What does the binder have to hold on to? The target is an Hpt domain-containing protein from Promicromonosporaceae, and the chain used here may be only one domain of it. Hpt domains are best known for passing phosphoryl groups along bacterial signalling pathways.

Target sequence: MTPRMTPGLTPGMAVAWQSLVDDLDGDRAAVAGFAGSWAGLLPHRTGMLIEALGHADADAARDVLLTLTCTADMLGVDRLADAASRGLDALEDEGVDGARKHVEHIADEARTAAIHVAGALAQESWSNR

Where does the work begin? It begins with a minibinder of 63 residues.

Starting design: MSRREEWRRRWRELLRLAIEFLRKARGRPDVRDADLASALFALASGDDPEEGIERIRELMARL

How does that design sit? Its first helix lies along the target's helices. The binder's Trp7, Trp11, Leu15 and Ile19 supply greasy contacts, while Arg3, Arg4 and Arg23 pair with acidic target residues. Further along, the binder's Leu43, Ala44 and Ser45 meet the target around Phe34 to Leu41, and Asp47 forms a salt bridge with the target's Arg45. All the structures and rankings described here come from computation; none has been measured, so whether any design really binds is unknown.

What happens when Phe41Tyr, Ser45Leu and Asp47Leu are made together? The trial is predicted to bind better than the start, and all three mutations are carried forward. Leu45 packs on the target's Leu41 and His44. Leu47 gives up the salt bridge with Arg45 but reaches Met48, Val64 and Thr67. Tyr41, like Phe41, has no lasting contact. Greasy side chains probably suit this largely nonpolar patch better than Ser and Asp, though the three changes are not separated.

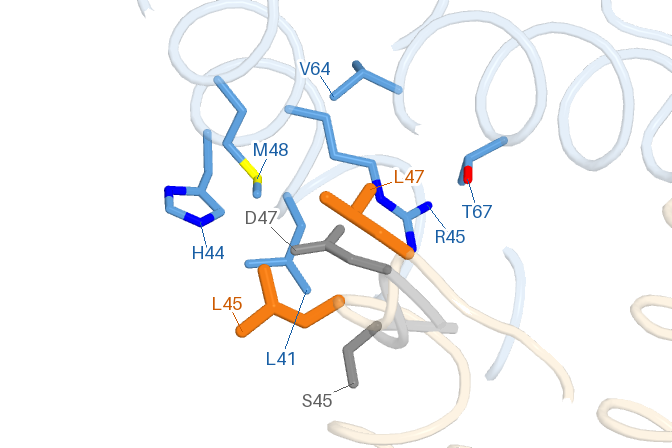
Close-up of Asp47Leu and Ser45Leu beside the target's Leu41, His44, Arg45, Met48, Val64 and Thr67, with old side chains gray, new ones orange and target residues blue. In every panel, a dashed line is a polar contact in that particular model; the text follows the consensus of the predictions, so the two can differ.

Can polar side chains serve instead, with Trp11Asn, Leu45Gln and Leu47Gln? This trial ranks far lower, and the running best stands. Trp11 had packed on the target's Thr67, Thr71 and Met74, and the two leucines on its Leu41 and Met48 regions. The variant has no reliable modelled pose, so its new contacts can't be read. A likely reason is that three greasy contacts are swapped for polar groups.

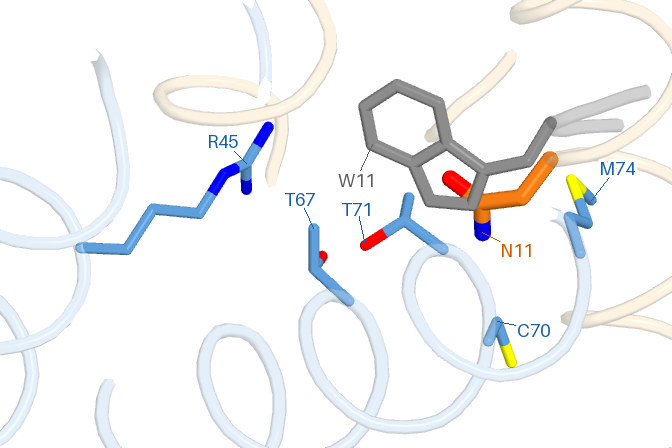
Close-up of Trp11Asn near the target's Arg45, Thr67, Cys70, Thr71 and Met74.

What do Arg8Ser, Leu15His, Leu40Ile and Leu43Ala do as a set? They are predicted to bind far worse, and nothing is kept. In the running best, Leu15 packs on the target's Leu20 and Phe34, Leu43 also meets Phe34, and Arg8 bridges Asp73; Leu40 has no steady partner. Polar His15 may fit poorly among those greasy residues, but the pose is too uncertain to show it.

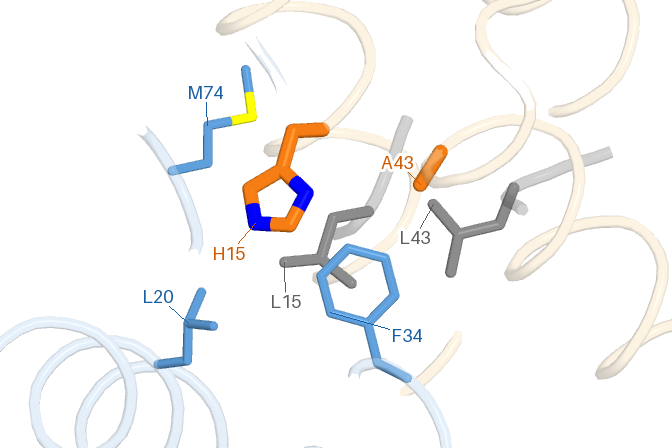
Close-up of Leu15His and Leu43Ala near the target's Leu20, Phe34 and Met74.

Does more bulk help, in Arg3Leu, Leu15Trp, Arg23Lys and Ala44Trp? The trial ranks about level with the running best, which stays unchanged. Trp15 reaches the target's Leu20, Leu24, Val31, Phe34 and Met74, and Trp44 spreads from Phe34 to Leu75. Lys23 keeps a positive charge, now paired with Asp25 rather than Asp27. Leu3, however, loses the salt bridge with Asp63, a loss that may offset the added packing.

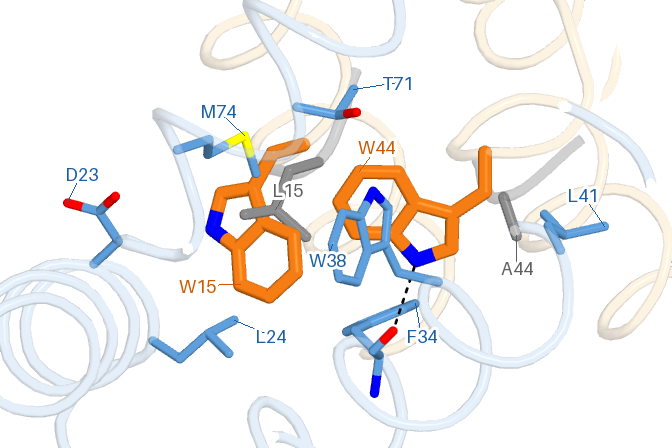
Close-up of Ala44Trp and Leu15Trp near the target's Asp23, Leu24, Phe34, Trp38, Leu41, Thr71 and Met74.

How does the first helix take Arg3Glu, Arg4Met and Trp7Ser, with Gly46Glu added in the loop? Predicted binding falls a long way, and the running best remains. Arg4 had bridged the target's Asp89 and Glu92 and hydrogen-bonded to Ser85; Trp7 had packed on Asp63 and Leu66. Met4 carries no charge to answer those acids, which may be part of the cost. With no dependable pose, the four changes can't be ranked against each other.

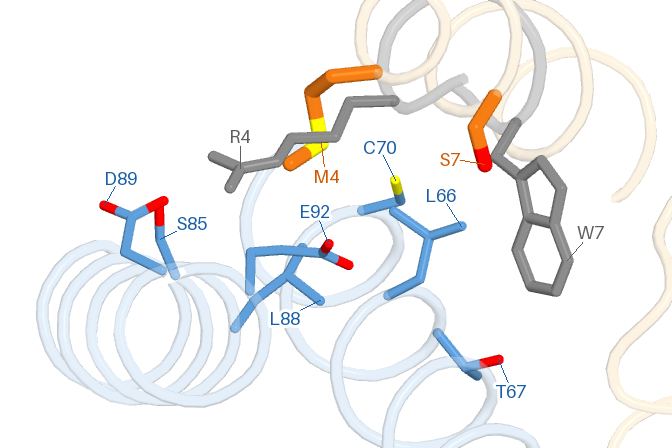
Close-up of Arg4Met and Trp7Ser near the target's Leu66, Thr67, Cys70, Ser85, Leu88, Asp89 and Glu92.

What if Trp7Ile, Arg8Phe and Leu45Thr are combined? The result is predicted to bind worse, so none of them is retained. Arg8 had packed on the target's Cys70 and bridged Asp73. Phe8 cannot make that charged pairing, a plausible contributor. The modelled pose is again unreliable, leaving the roles of Ile7 and Thr45 open.

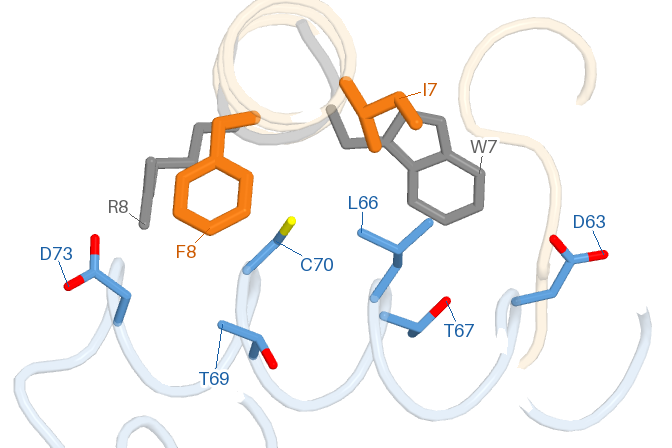
Close-up of Arg8Phe and Trp7Ile near the target's Asp63, Leu66, Thr67, Thr69, Cys70 and Asp73.

And Arg26Phe, Leu43Ala and Leu47His? This trial ranks far lower, leaving the running best in place. Arg26 had no steady contact to lose, whereas Leu43 packed on the target's Phe34 and Leu47 on Met48, Val64 and Thr67. His47 is more polar than Leu, which may suit that pocket less well, but no trustworthy pose confirms it.

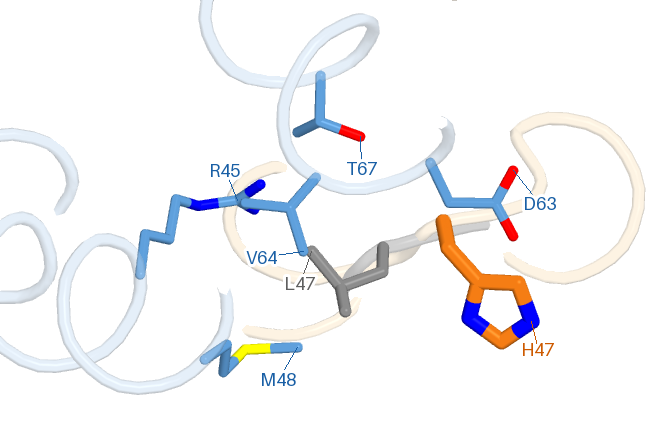
Close-up of Leu47His near the target's Arg45, Met48, Asp63, Val64 and Thr67.

Can greasy residues replace charged ones, in Trp7Val, Arg16Met, Arg23Val and Leu43Ile? Predicted binding is worse, and the running best holds. The side chain of Arg16 had hydrogen-bonded to the backbone of the target's Asp23, while Arg23 bridged Asp27. Removing two positive charges from beside these acids probably hurts, although the variant's own pose is unclear.

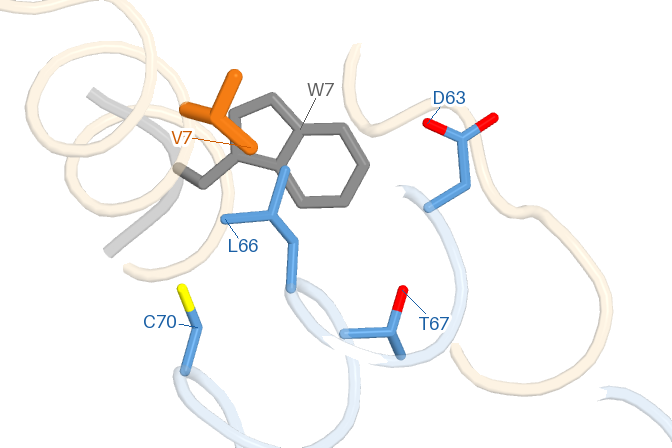
Close-up of Trp7Val near the target's Asp63, Leu66, Thr67 and Cys70.

What comes of Trp7Ser, Trp11Tyr, Ile19Val and Phe21Leu? The set is predicted to bind far better and becomes the running best, with all four mutations carried forward. Ser7 keeps only a contact with the target's Leu66. Tyr11 still packs on Thr67 and Thr71, adds Cys70, and hydrogen-bonds to Thr67. Val19 holds Leu24 and Ala30 as Ile19 did, and position 21 touches nothing steadily. Elsewhere, the binder's Tyr41 now packs on Gly33 and Phe34 and hydrogen-bonds to the backbone of Ala30. Tyr11 may help by staying aromatic while gaining a polar partner, but no single change can be credited.

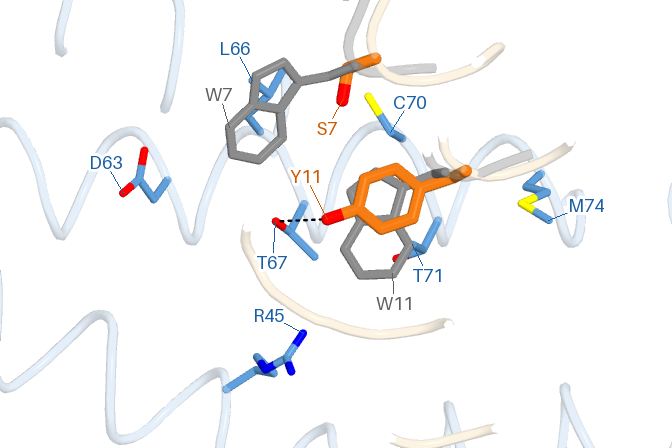
Close-up of Trp11Tyr and Trp7Ser near the target's Arg45, Asp63, Leu66, Thr67, Cys70, Thr71 and Met74.

How do Arg8Tyr, Ala44Leu, Leu45Phe and Leu47Glu fare? They rank far lower, and the running best is kept. Tyr8 packs on the target's Cys70 but loses the salt bridge with Asp73. Phe45 leaves Phe34, Ser37 and Trp38 for His44 and Arg45, while Leu44 packs on Trp38 and Leu41. Glu47 sits close to Asp63, and that meeting of like charges is a probable cost.

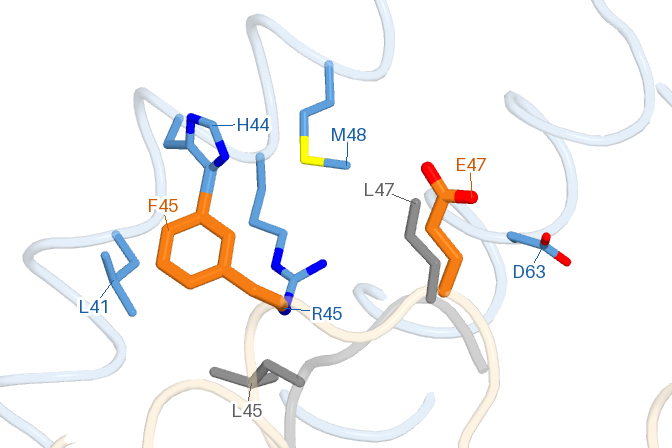
Close-up of Leu45Phe and Leu47Glu near the target's Leu41, His44, Arg45, Met48 and Asp63, with the old binder laid onto the new pose.

Could a charge stand at position 11, with Tyr11Arg, Asp30Gly, Arg32Val and Leu40Ile? Predicted binding is far worse, and the running best is unchanged. Only Tyr11 had steady target contacts, to Thr67, Cys70 and Thr71. Arg11 lacks the aromatic ring, a likely loss here, though the pose is unreliable and the other three changes may also matter.

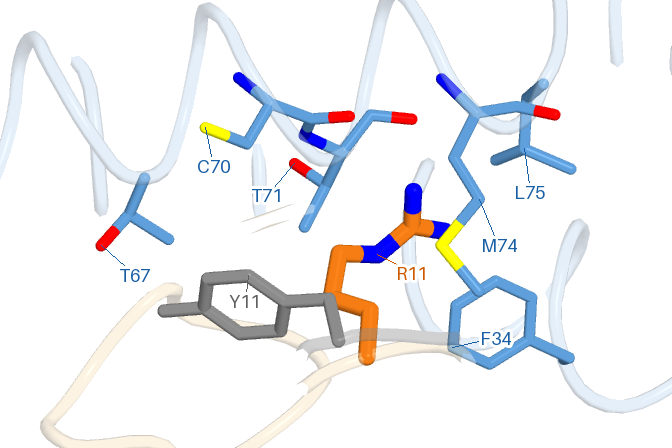
Close-up of Tyr11Arg near the target's Phe34, Thr67, Cys70, Thr71, Met74 and Leu75, with the variant laid onto the earlier design's pose.

What if Ser7Trp, Arg8Ala and Leu47Asp are tried? The trial ranks far lower and contributes nothing to the running best. Trp7 does gain packing on the target's Cys70 beside Leu66, and Asp47 regains a salt bridge with Arg45 while losing Val64 and Thr67. Ala8 only grazes Cys70. Its missing charge leaves Asp73 unanswered, which may weigh against the set.

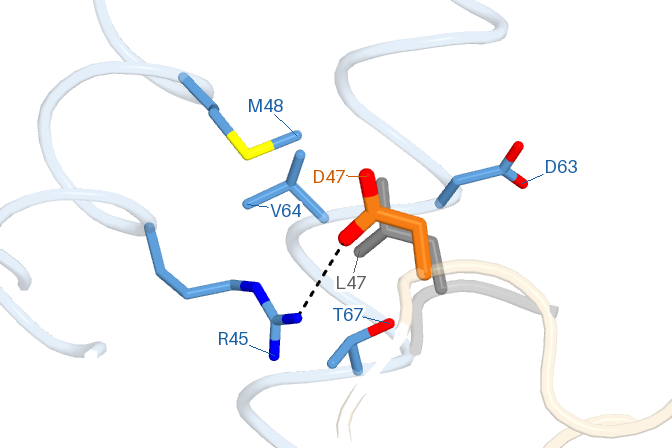
Close-up of Leu47Asp near the target's Arg45, Met48, Asp63, Val64 and Thr67.

Does Ser7Tyr do better, alongside Arg32Val and Leu47Asp? It, too, is predicted to bind far worse, so the running best stands. Tyr7 adds a hydrogen bond to the target's Asp63 and packs on Leu66 and Cys70; position 32 is idle before and after. Asp47 keeps just a faint touch on Arg45, and this lost greasy packing is a reasonable suspect.

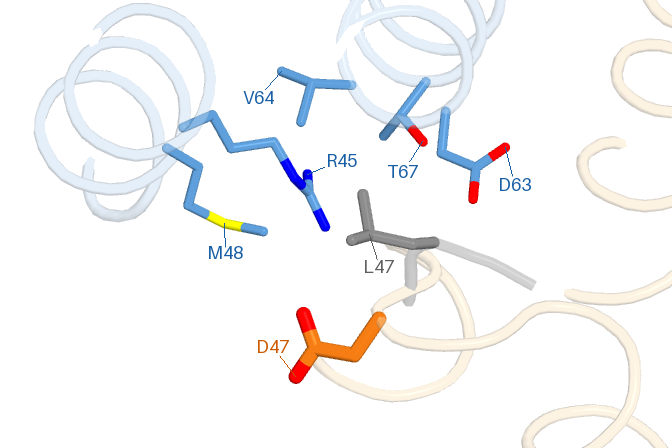
Close-up of Leu47Asp near the target's Arg45, Met48, Asp63, Val64 and Thr67.

Are gentler swaps tolerated, in Leu15Val, Arg16Lys and Leu45Ile? Together they rank far lower, and none is adopted. Val15 still packs on the target's Phe34 and Met74 but loses Leu24. Lys16 keeps Leu24 and adds Asp23, while Ile45 loses only Ser37. Contacts this similar don't explain so large a drop.

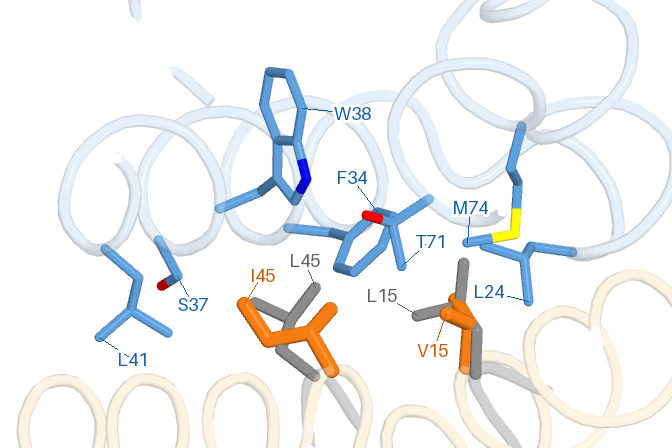
Close-up of Leu45Ile and Leu15Val near the target's Leu24, Phe34, Ser37, Trp38, Leu41, Thr71 and Met74.

What about Ser7Val, Arg12Gln, Leu15Glu and Arg16Glu? Predicted binding is far worse, and the running best stays put. Arg12 had bridged the target's Asp23 and hydrogen-bonded to Ser19; Leu15 had packed on Leu24, Phe34 and Met74. A charged Glu15 is probably ill-suited to those greasy neighbors, though the pose can't be trusted for detail.

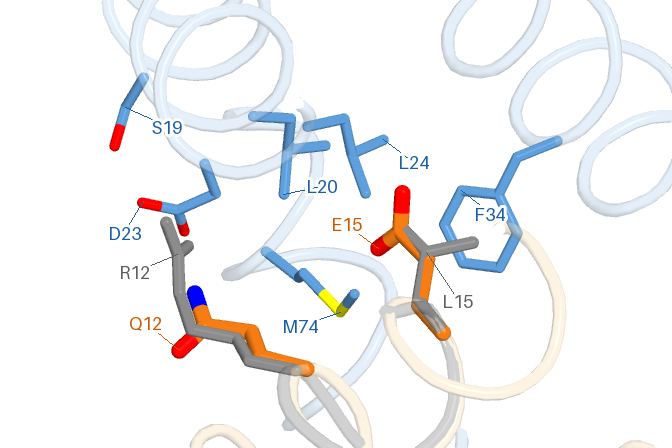
Close-up of Leu15Glu and Arg12Gln near the target's Ser19, Leu20, Asp23, Leu24, Phe34 and Met74, with the variant laid onto the earlier design's pose.

And Arg3Glu, Asp30Gly and Ala42Asn? This trial ranks higher, and its three mutations join the running best. Arg3 had sat near the target's Arg62, like beside like. Glu3 forms a salt bridge with Arg62 and packs on Leu66, though it also lies close to the acidic Glu92. Gly30 makes no steady contact, and Asn42 only brushes Ser37 and Leu41. The better charge match at position 3 may help, but it isn't isolated.

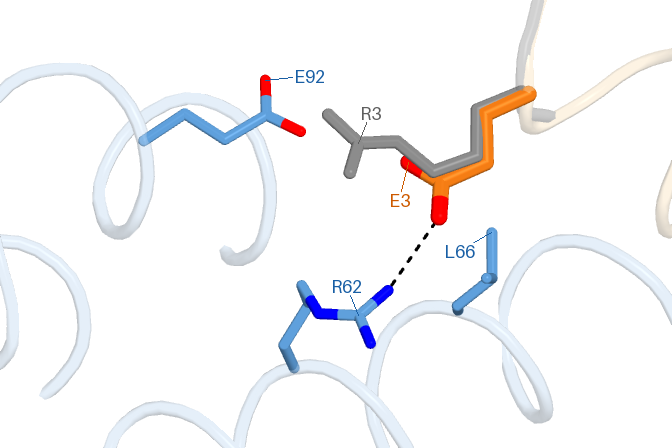
Close-up of Arg3Glu near the target's Arg62, Leu66 and Glu92.

Which design is the overall best? It is this last one, predicted to bind far better than the start, with a confidently modelled interface.

Final design: MSEREESRRRYRELLRLAVELLRKARGRPGVRDADLASALYNLALGLDPEEGIERIRELMARL

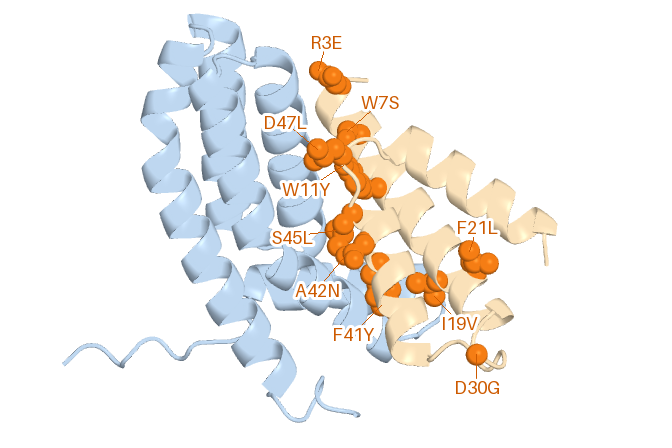
The whole final complex, with the target pale blue, the binder pale orange, and the side chains that differ from the start shown as orange spheres.

So what does this target want from a binder? The predictions favor a first helix that alternates charge and grease. Arg4, Arg8 and Arg12 answer the target's acids at Asp89 and Glu92, Asp73, and Asp23; every trial that removes one of these arginines ranks lower, always with other changes present. Position 11 favors an aromatic residue, Trp or preferably Tyr, over Asn or Arg. Position 15 favors Leu; Trp appears in a trial that breaks even, while His, Glu and even Val appear only in losing sets. Val19 fills a small greasy spot by Leu24 and Ala30.

On the other side, Tyr41 meets Ala30, Gly33 and Phe34, and leucines at 45 and 47 cover the patch from Phe34 to Thr67. Polar or acidic replacements at 47 are best avoided, as each one tried sits in a losing set. Position 7 is less settled: Ser belongs to the best design but also to a failed combination, and larger residues put in its place do not rank higher. Position 3 is similar, with Glu favored only in the final setting. Because mutations were nearly always grouped, these are leanings, not proofs.